The target was an FeS cluster biogenesis domain-containing protein from Bacillota, possibly a single domain of it: MKITVTDDAAKKLQRYTDDSNAVLLLDFDDGVGALSKVGVCSLNSDFRILVVSKDMDYKKDYNEVIDSNIGKFYYKGYSKMYMDDNMKISLNTNNSLLRLTGDNSGELMPALSIQDFR

The starting binder was a nanobody, numbered here sequentially along its chain: AVQLQASGGGFVQPGGSLRLSCAASGFTFSTDTMGWFRQAPGKEREFVSAIKIKSGSTYYADSVKGRFTISRDNSKNTVYLQMNSLRAEDTATYYCAALERSGVSGGAFRHYWGQGTQVTVSS

Modelled complex:
């Protein structure tokens, strides 16, 4: 699996990739895990980017890794079944929001939010 | 309305076996994935196993690999979890889960939870 981040999307993430203490997660928020925003009572499950510190216990849930041109994204291993082998993070220039797409799945997340837990 | 009916829980001694069933109904779009999560008292809900409904591809948590087997019956919209070599740490409420992917937006996933069925493993 691989993520390609476009240049304009990479600029939005640069403050995190420039921080040597920052770790990026690609999160499928299905209500599972300590970092879930929605809890198990929600019907909607969204992809998010999470930013954590290296000393946080993220590997308990986010136990697998995807390589990208801007670094690694850790993810909940079972959530790979909702992903593509080749994914892209791009910027929607109409609203300046990040977007997640897959070569085979198309649009996985039209508004890919960032949550910073450092 | 989407409904997930889980059954087959019970009390069993260590080393024993149980078979869980989850029947699904009421989906507007096609079901992508069905599976099982579990939650013990005072702990967070954790992934157990899932199956892709169309392809039959299976996924297991490391803690259950080799002991649990997930399967499907396409004609009944039902998945099964065969649990063998049960241990005290498998004691939990087991929740059936289903993921529906809308064909309209591509980014809209609907995740449904069943009521759960209790599995208790104790001597």
């Amino acid at each position: 699996m691989k993520i390609t981040v476009t240049d304009d999307a990479a600029k939005k993430l640069q403050r995190y990739t420039d921080d040597s203490n920052a770790v990026l997660l690609l999160d499928f928020d299905d209500g599972v895990g300590a970092l879930s925003k929605v809890g198990v009572c929600s019907l909607n499950s969204d992809f998010r980017i999470l930013v954590v510190s290296k000393d946080m216990d993220y590997k308990k849930d986010y136990n697998e890794v995807i390589d990208s041109n801007i670094g690694k994204f850790y993810y909940k291993g079972y959530s790979k079944m909702y992903m593509d082998d080749n994914m892209k993070i791009s910027l929607n220039t109409n609203n300046s929001l990040l977007r997640l797409t897959g070569d085979n799945s198309g649009e996985l997340m039209p508004a890919l939010s960032i949550q910073d837990f450092r | 309305a989407v409904q997930l009916q889980a059954s087959g829980g019970g009390f069993v001694q260590p080393g024993g076996s149980l078979r869980l069933s989850c029947a699904a109904s009421g989906f507007t779009f096609s079901t992508d994935t069905m599976g099982w999560f579990r939650q013990a008292p005072g702990k967070e809900r954790e992934f157990v196993s899932a199956i892709k409904i169309k392809s039959g591809s299976t996924y297991y948590a490391d803690s259950v690999k080799g002991r649990f087997t997930i399967s499907r019956d396409n004609s009944k919209n039902t998945v099964y979890l065969q649990m063998n070599s049960l241990r005290a740490e498998d004691t939990a409420t087991y929740y059936c889960a289903a993921l529906e992917r809308s064909g309209v937006s591509g980014g809209a996933f609907r995740h449904y939870w069943g009521q759960g069925t209790q599995v208790t493993v104790s001597s």

All structures and binding effects described here were computed, and none was measured.

The first variant changed binder arginine 101 to glutamine in CDR3, where the arginine had only grazed target Ser105 and Leu108. It ranked lower than the starting sequence. The glutamine could not be placed reliably, so the structural cause remained unclear.

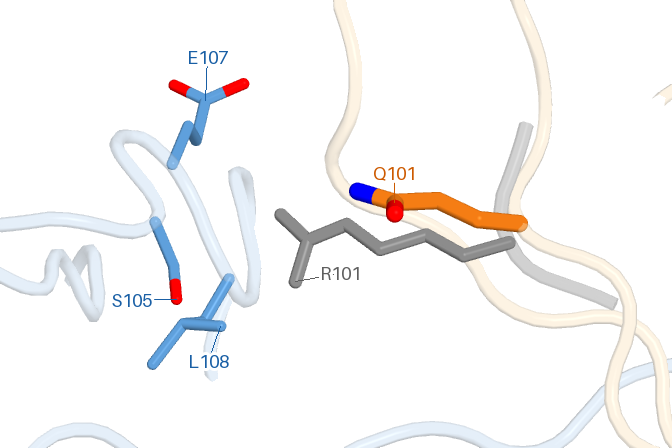
Arginine 101 to glutamine, with the old side chain in gray, the new one in orange and target Ser105, Glu107 and Leu108 in blue. In every panel, a dashed line is a polar contact in that particular model; the discussion ignores those that don't recur across predictions.

Substituting leucine 99 to valine altered a CDR3 residue that lay against target Phe28 and Tyr82. Predicted affinity rose, and the variant became the parent sequence. Val99 kept only the Tyr82 contact, while binder Phe109 reached target Leu108 and binder Tyr112 shifted from target Leu43 to Ser42. The smaller hydrophobic side chain may have let the loop settle more comfortably against the aromatic surface.

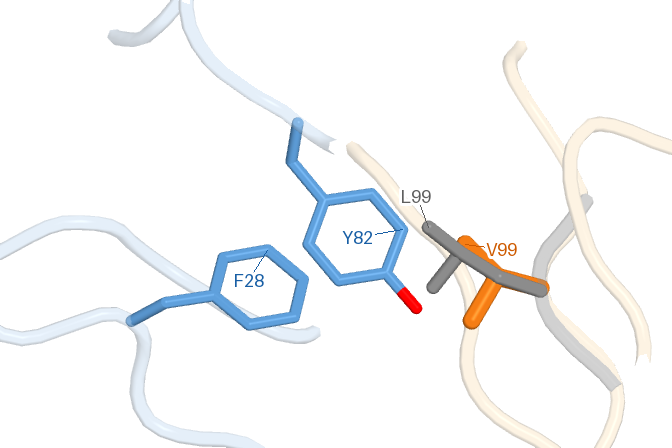
Leucine 99 to valine, beside target Phe28 and Tyr82.

Serine 102 to arginine replaced a CDR3 residue with no persistent target contact. The ranking was essentially unchanged, and the parent sequence was kept. Arg102 found no steady partner either. Nearby, binder Arg110 met target Leu43 and binder His111 gained hydrogen bonds to target Asp30 and Ser45, while binder Phe109 left target Leu108.

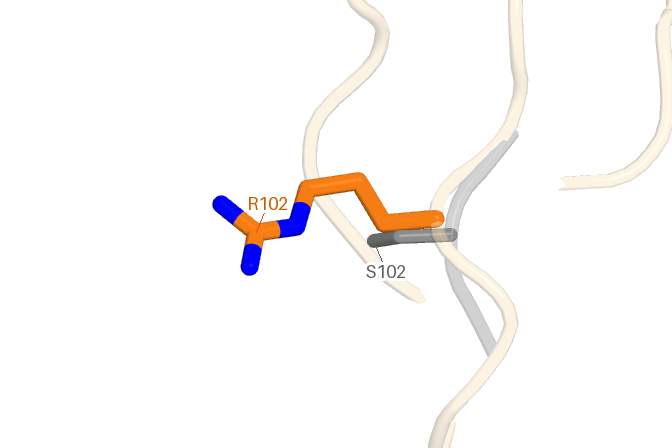
Serine 102 to arginine, with no target residue near enough to be drawn.

Three CDR3 substitutions were then combined: glycine 106 to glutamate, alanine 108 to glycine and phenylalanine 109 to tyrosine. Of the old residues, only Phe109 had engaged the target steadily, contacting its Phe28, Phe47, Tyr82 and Leu108 and pairing with its Ser45 backbone. The calculation disfavored this variant. Tyr109 kept those contacts except Leu108, and the glutamate and glycine merely brushed the target. The loss could not be assigned to any one substitution.

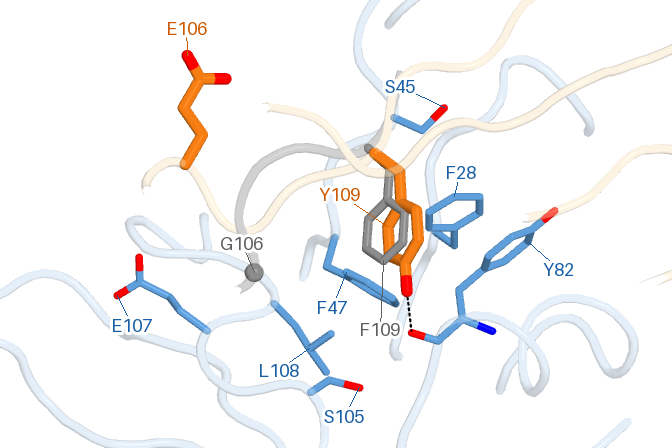
Phenylalanine 109 to tyrosine and glycine 106 to glutamate, with target Phe28, Phe47, Tyr82, Glu107 and Leu108.

Another variant joined threonine 33 to histidine in CDR1 with arginine 110 to leucine and tyrosine 112 to aspartate in CDR3. Thr33 had rested on target Tyr82 and Tyr112 on target Ser42, while Arg110 had skimmed the target strand from Ser42 to Asn44. Predicted affinity fell sharply. No dependable binding geometry emerged, leaving the individual effects unresolved.

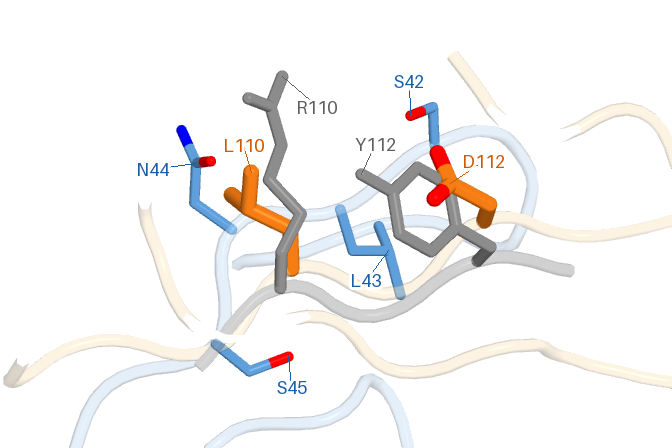
Arginine 110 to leucine and tyrosine 112 to aspartate, along target Ser42 to Ser45.

Phenylalanine 109 to tyrosine was next made alone, at the CDR3 position surrounded by target Phe28, Phe47, Tyr82 and Leu108. This variant ranked higher and became the parent sequence. Tyr109 gave up Leu108 but preserved the aromatic contacts and backbone pairing, and added a hydrogen bond to the target Tyr82 backbone. Binder Ala108 also formed a backbone hydrogen bond with target Leu108. The hydroxyl plausibly supplied a polar anchor without disrupting the ring's fit, which suggested that the earlier loss with Tyr109 involved its companion substitutions.

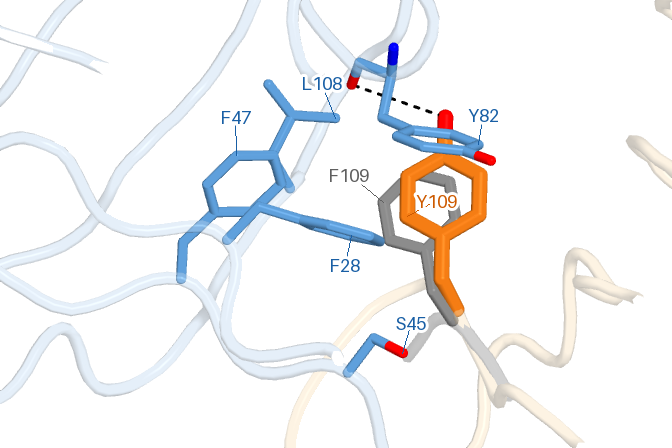
Phenylalanine 109 to tyrosine, among target Phe28, Ser45, Phe47, Tyr82 and Leu108.

Tyrosine 59 to proline in CDR2 was combined with tyrosine 109 to phenylalanine and tyrosine 112 to arginine. Tyr59 had contacted target Met81, Tyr109 had occupied the aromatic site, and Tyr112 had no steady partner in this parent. The result was a large predicted loss. The modelled arrangement was too uncertain to interpret, although removing the Tyr109 hydroxyl and constraining the CDR2 backbone with proline could both have contributed.

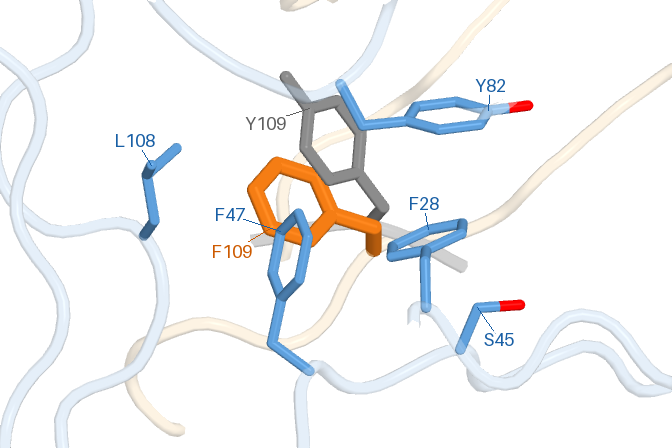
Tyrosine 109 to phenylalanine, with target Phe28, Ser45, Phe47, Tyr82 and Leu108.

On its own, glycine 106 to glutamate added an acidic side chain at a CDR3 position lacking stable target contact. It was predicted to destabilize the complex. Both Glu106 and binder Arg110 gained hydrogen bonds to target Asn44, so the contacts did not explain the result. The loop may have needed glycine's conformational freedom.

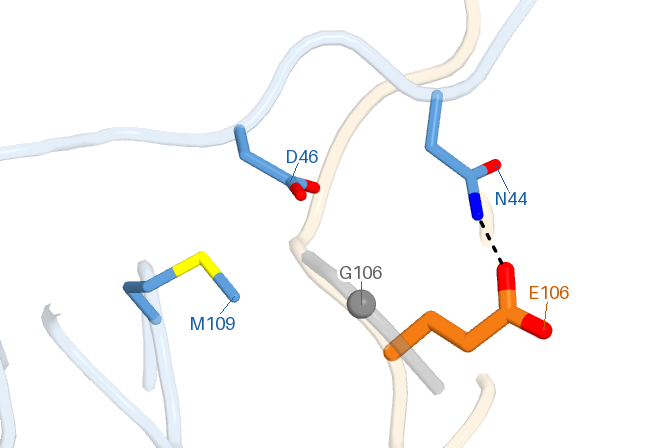
Glycine 106 to glutamate, near target Asn44, Asp46 and Met109.

The next variant carried threonine 33 to isoleucine, valine 104 to glycine and histidine 111 to serine. Thr33 had touched target Tyr82. In CDR3, Val104 had no regular partner, whereas His111 had lain against target Asp30 and Ser45 and hydrogen-bonded to both and to the Leu43 backbone. The variant ranked lower. Ile33 added target Met81, and Ser111 kept the Leu43 and Ser45 bonds but lost Asp30. Binder Lys52 lost its bond to the Met81 backbone, and binder Trp113 its packing against target Val40. These effects could not be separated.

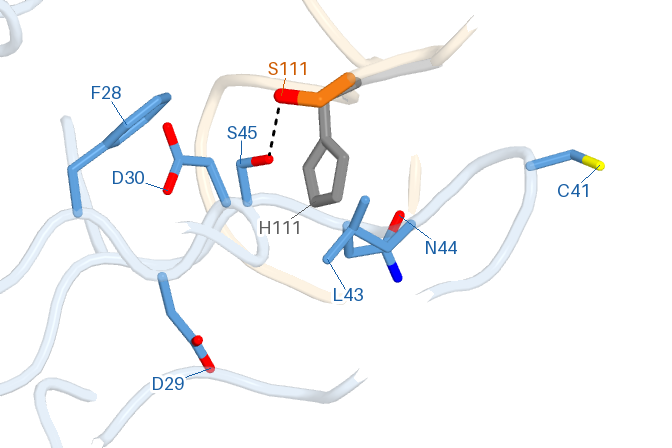
Histidine 111 to serine, with target Asp30, Leu43, Ser45 and their neighbors.

Alanine 108 to glycine, made singly, shortened a CDR3 residue that both packed against target Leu108 and paired with its backbone. Predicted affinity fell. Gly108 held no lasting contact, suggesting that the alanine methyl group provided useful packing or restrained the loop.

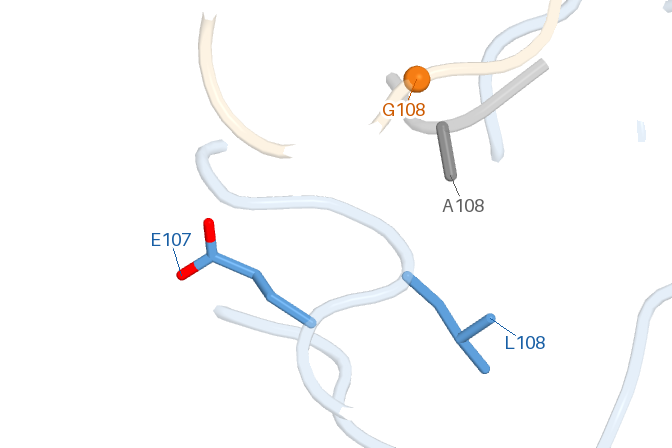
Alanine 108 to glycine, opposite target Glu107 and Leu108.

Tyrosine 59 to glutamine, alanine 108 to leucine and tyrosine 112 to threonine were introduced together. Tyr59 had leaned on target Met81 and Ala108 on target Leu108, while Tyr112 had no consistent contact. The calculation strongly disfavored the combination. Gln59 contacted target Lys80 and Met81, the new leucine scarcely reached target Leu108, and Thr112 remained unengaged. Leucine may have been too bulky for the close backbone approach that alanine allowed, but its effect was not isolated.

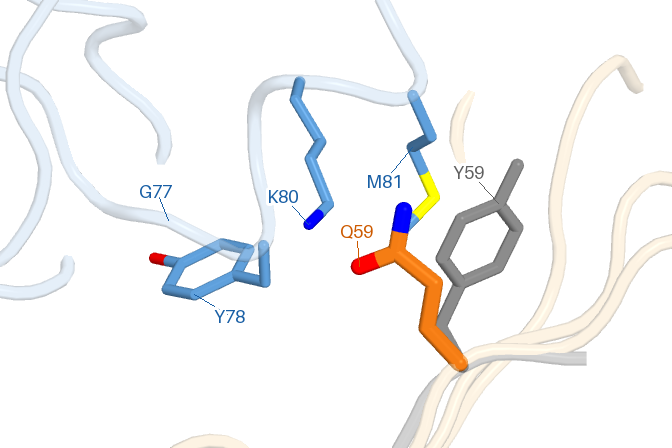
Tyrosine 59 to glutamine, beside target Gly77, Tyr78, Lys80 and Met81.

Tyrosine 112 to isoleucine changed only that CDR3 residue, which had no stable target partner in the parent sequence. A predicted loss followed. Ile112 made marginal contact with target Leu43, and the adjacent framework residue Trp113 lost its packing against target Val32. The tyrosine may therefore have acted indirectly, by helping to position its neighbor.

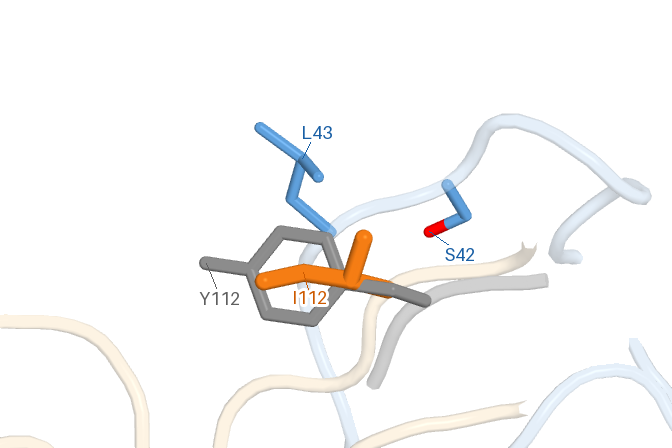
Tyrosine 112 to isoleucine, next to target Ser42 and Leu43.

Serine 102 to arginine, valine 104 to alanine and histidine 111 to serine were combined in CDR3. Only His111 had made steady contacts, with target Asp30, Leu43 and Ser45. The calculation favored this variant, which became the parent sequence. Ser111 retained the Leu43 and Ser45 hydrogen bonds, Arg102 grazed target Asn44, and Ala104 stayed unengaged. Binder Arg110 gained hydrogen bonds to target Ser42 and Asn44, although binder Trp113 lost its packing against Val40. Closer engagement of this target strand may have produced the gain, but no single substitution could be credited.

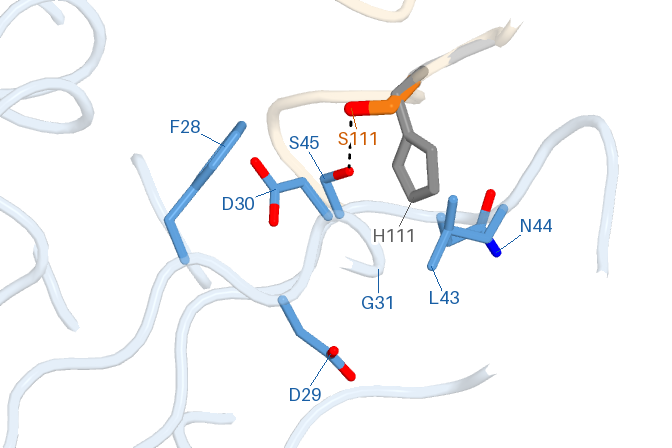
Histidine 111 to serine, with target Phe28 to Gly31 and Leu43 to Ser45.

Threonine 33 to isoleucine was then made alone, at the CDR1 contact with target Tyr82. It ranked lower than the new parent sequence. Ile33 touched both Met81 and Tyr82 of the target, while binder framework residue Glu44 lost contact with target Lys60. The added hydrophobic contact thus brought no net benefit, perhaps because the site suited a smaller, more polar side chain.

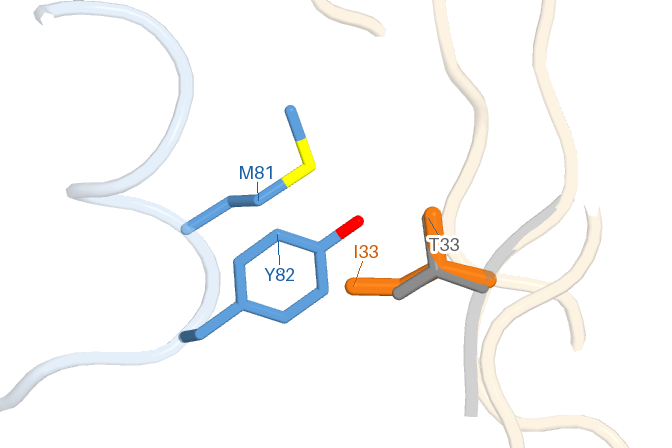
Threonine 33 to isoleucine, against target Met81 and Tyr82.

Aspartate 32 to lysine reversed the charge of a CDR1 residue that had only brushed target Tyr82. Predicted affinity fell steeply. Lys32 had no steady partner, and binder Arg110 lost its bonds to target Ser42 and Asn44, although binder Arg45 and Trp113 gained contacts with target Val40. Local contacts did not account for so large an effect; the aspartate may have supported the binder's loop conformation or charge balance.

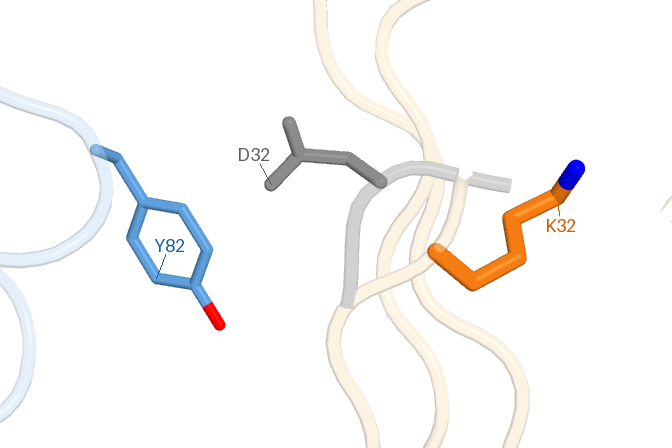
Aspartate 32 to lysine, near target Tyr82.

Another variant combined threonine 33 to isoleucine, lysine 54 to arginine and alanine 108 to glycine. Thr33 had contacted target Tyr82 and Ala108 target Leu108, whereas Lys54 in CDR2 had no persistent partner. The set was predicted to destabilize the complex greatly. Ile33 again added target Met81, Arg54 stayed unengaged, and Gly108 traded packing for a backbone hydrogen bond with target Leu108. Binder Arg102 gained a salt bridge to target Asp46. Ile33 and Gly108 had each been disfavored alone, so their costs probably accumulated despite the new contacts.

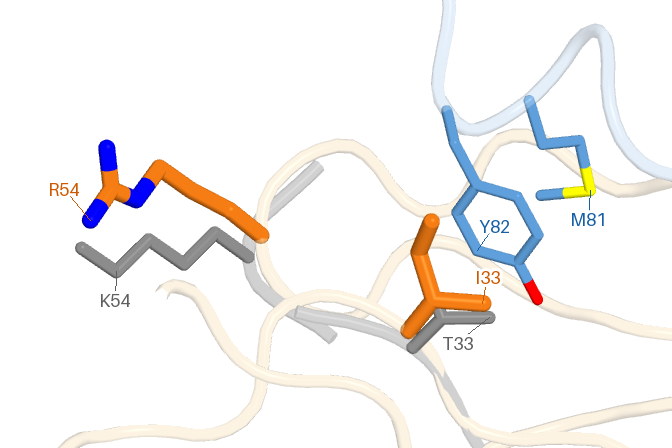
Threonine 33 to isoleucine and lysine 54 to arginine, with target Met81 and Tyr82.

Serine 57 to threonine in CDR2 accompanied two reversions, tyrosine 109 to phenylalanine and serine 111 to histidine. Ser57 had no steady contact, Tyr109 had filled the aromatic site, and Ser111 had bonded to target Leu43 and Ser45. This variant ranked lower. Thr57 remained unengaged, Phe109 made the same contacts as the tyrosine, and His111 regained target Asp30. Binder Arg110 lost target Ser42, and binder Trp113 lost its backbone pairing with target Cys41 while gaining packing against Val40. Poorer alignment along this target segment was a possible cause, though the substitutions were not separated.

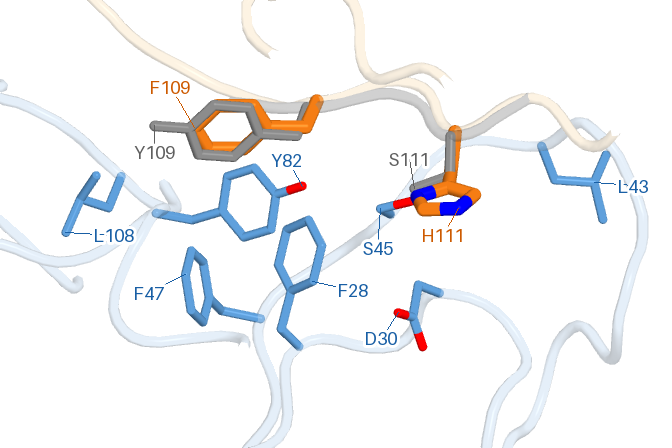
Tyrosine 109 to phenylalanine and serine 111 to histidine, with target Phe28, Asp30, Leu43, Ser45, Phe47 and Tyr82.

The best design carried Val99, Arg102, Ala104, Tyr109 and Ser111, had a confidently predicted interface and ranked far higher than the starting nanobody: AVQLQASGGGFVQPGGSLRLSCAASGFTFSTDTMGWFRQAPGKEREFVSAIKIKSGSTYYADSVKGRFTISRDNSKNTVYLQMNSLRAEDTATYYCAAVERRGASGGAYRSYWGQGTQVTVSS

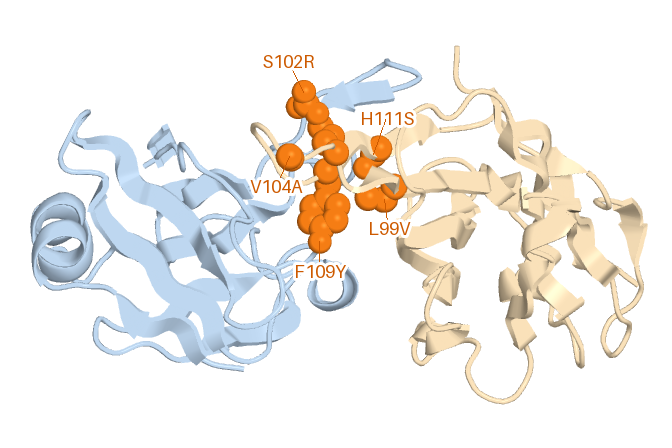
The final complex, with the target in pale blue, the binder in pale orange and side chains that differ from the start as orange spheres.

Overall, the predictions favored a binder that covered the target's hydrophobic surface and laid CDR3 along its strand from Ser42 to Ser45. The clearest preferences were a compact valine at binder position 99, against target Tyr82, and tyrosine at 109, among target Phe28, Phe47 and Tyr82, although its extra hydrogen bond did not persist in the final model. Binder Tyr109 and Ser111 paired with the strand's backbone, Arg110 added polar contacts, and Trp113 extended the pairing to target Cys41. Binder Phe37, Phe47, Ala50, Lys52 and Tyr59 covered target Val32, Tyr78 and Met81, but none was varied alone.

The calculation also favored keeping binder Thr33 small and polar, Gly106 flexible, Ala108 methyl-bearing and Tyr112 aromatic, along with the charges of Asp32 and Arg101. It disfavored isoleucine at 33 or 112, glutamine at 101, glutamate at 106, glycine at 108 and especially lysine at 32. Added contacts did not reliably raise predicted affinity, and residues with little direct contact were often costly to replace.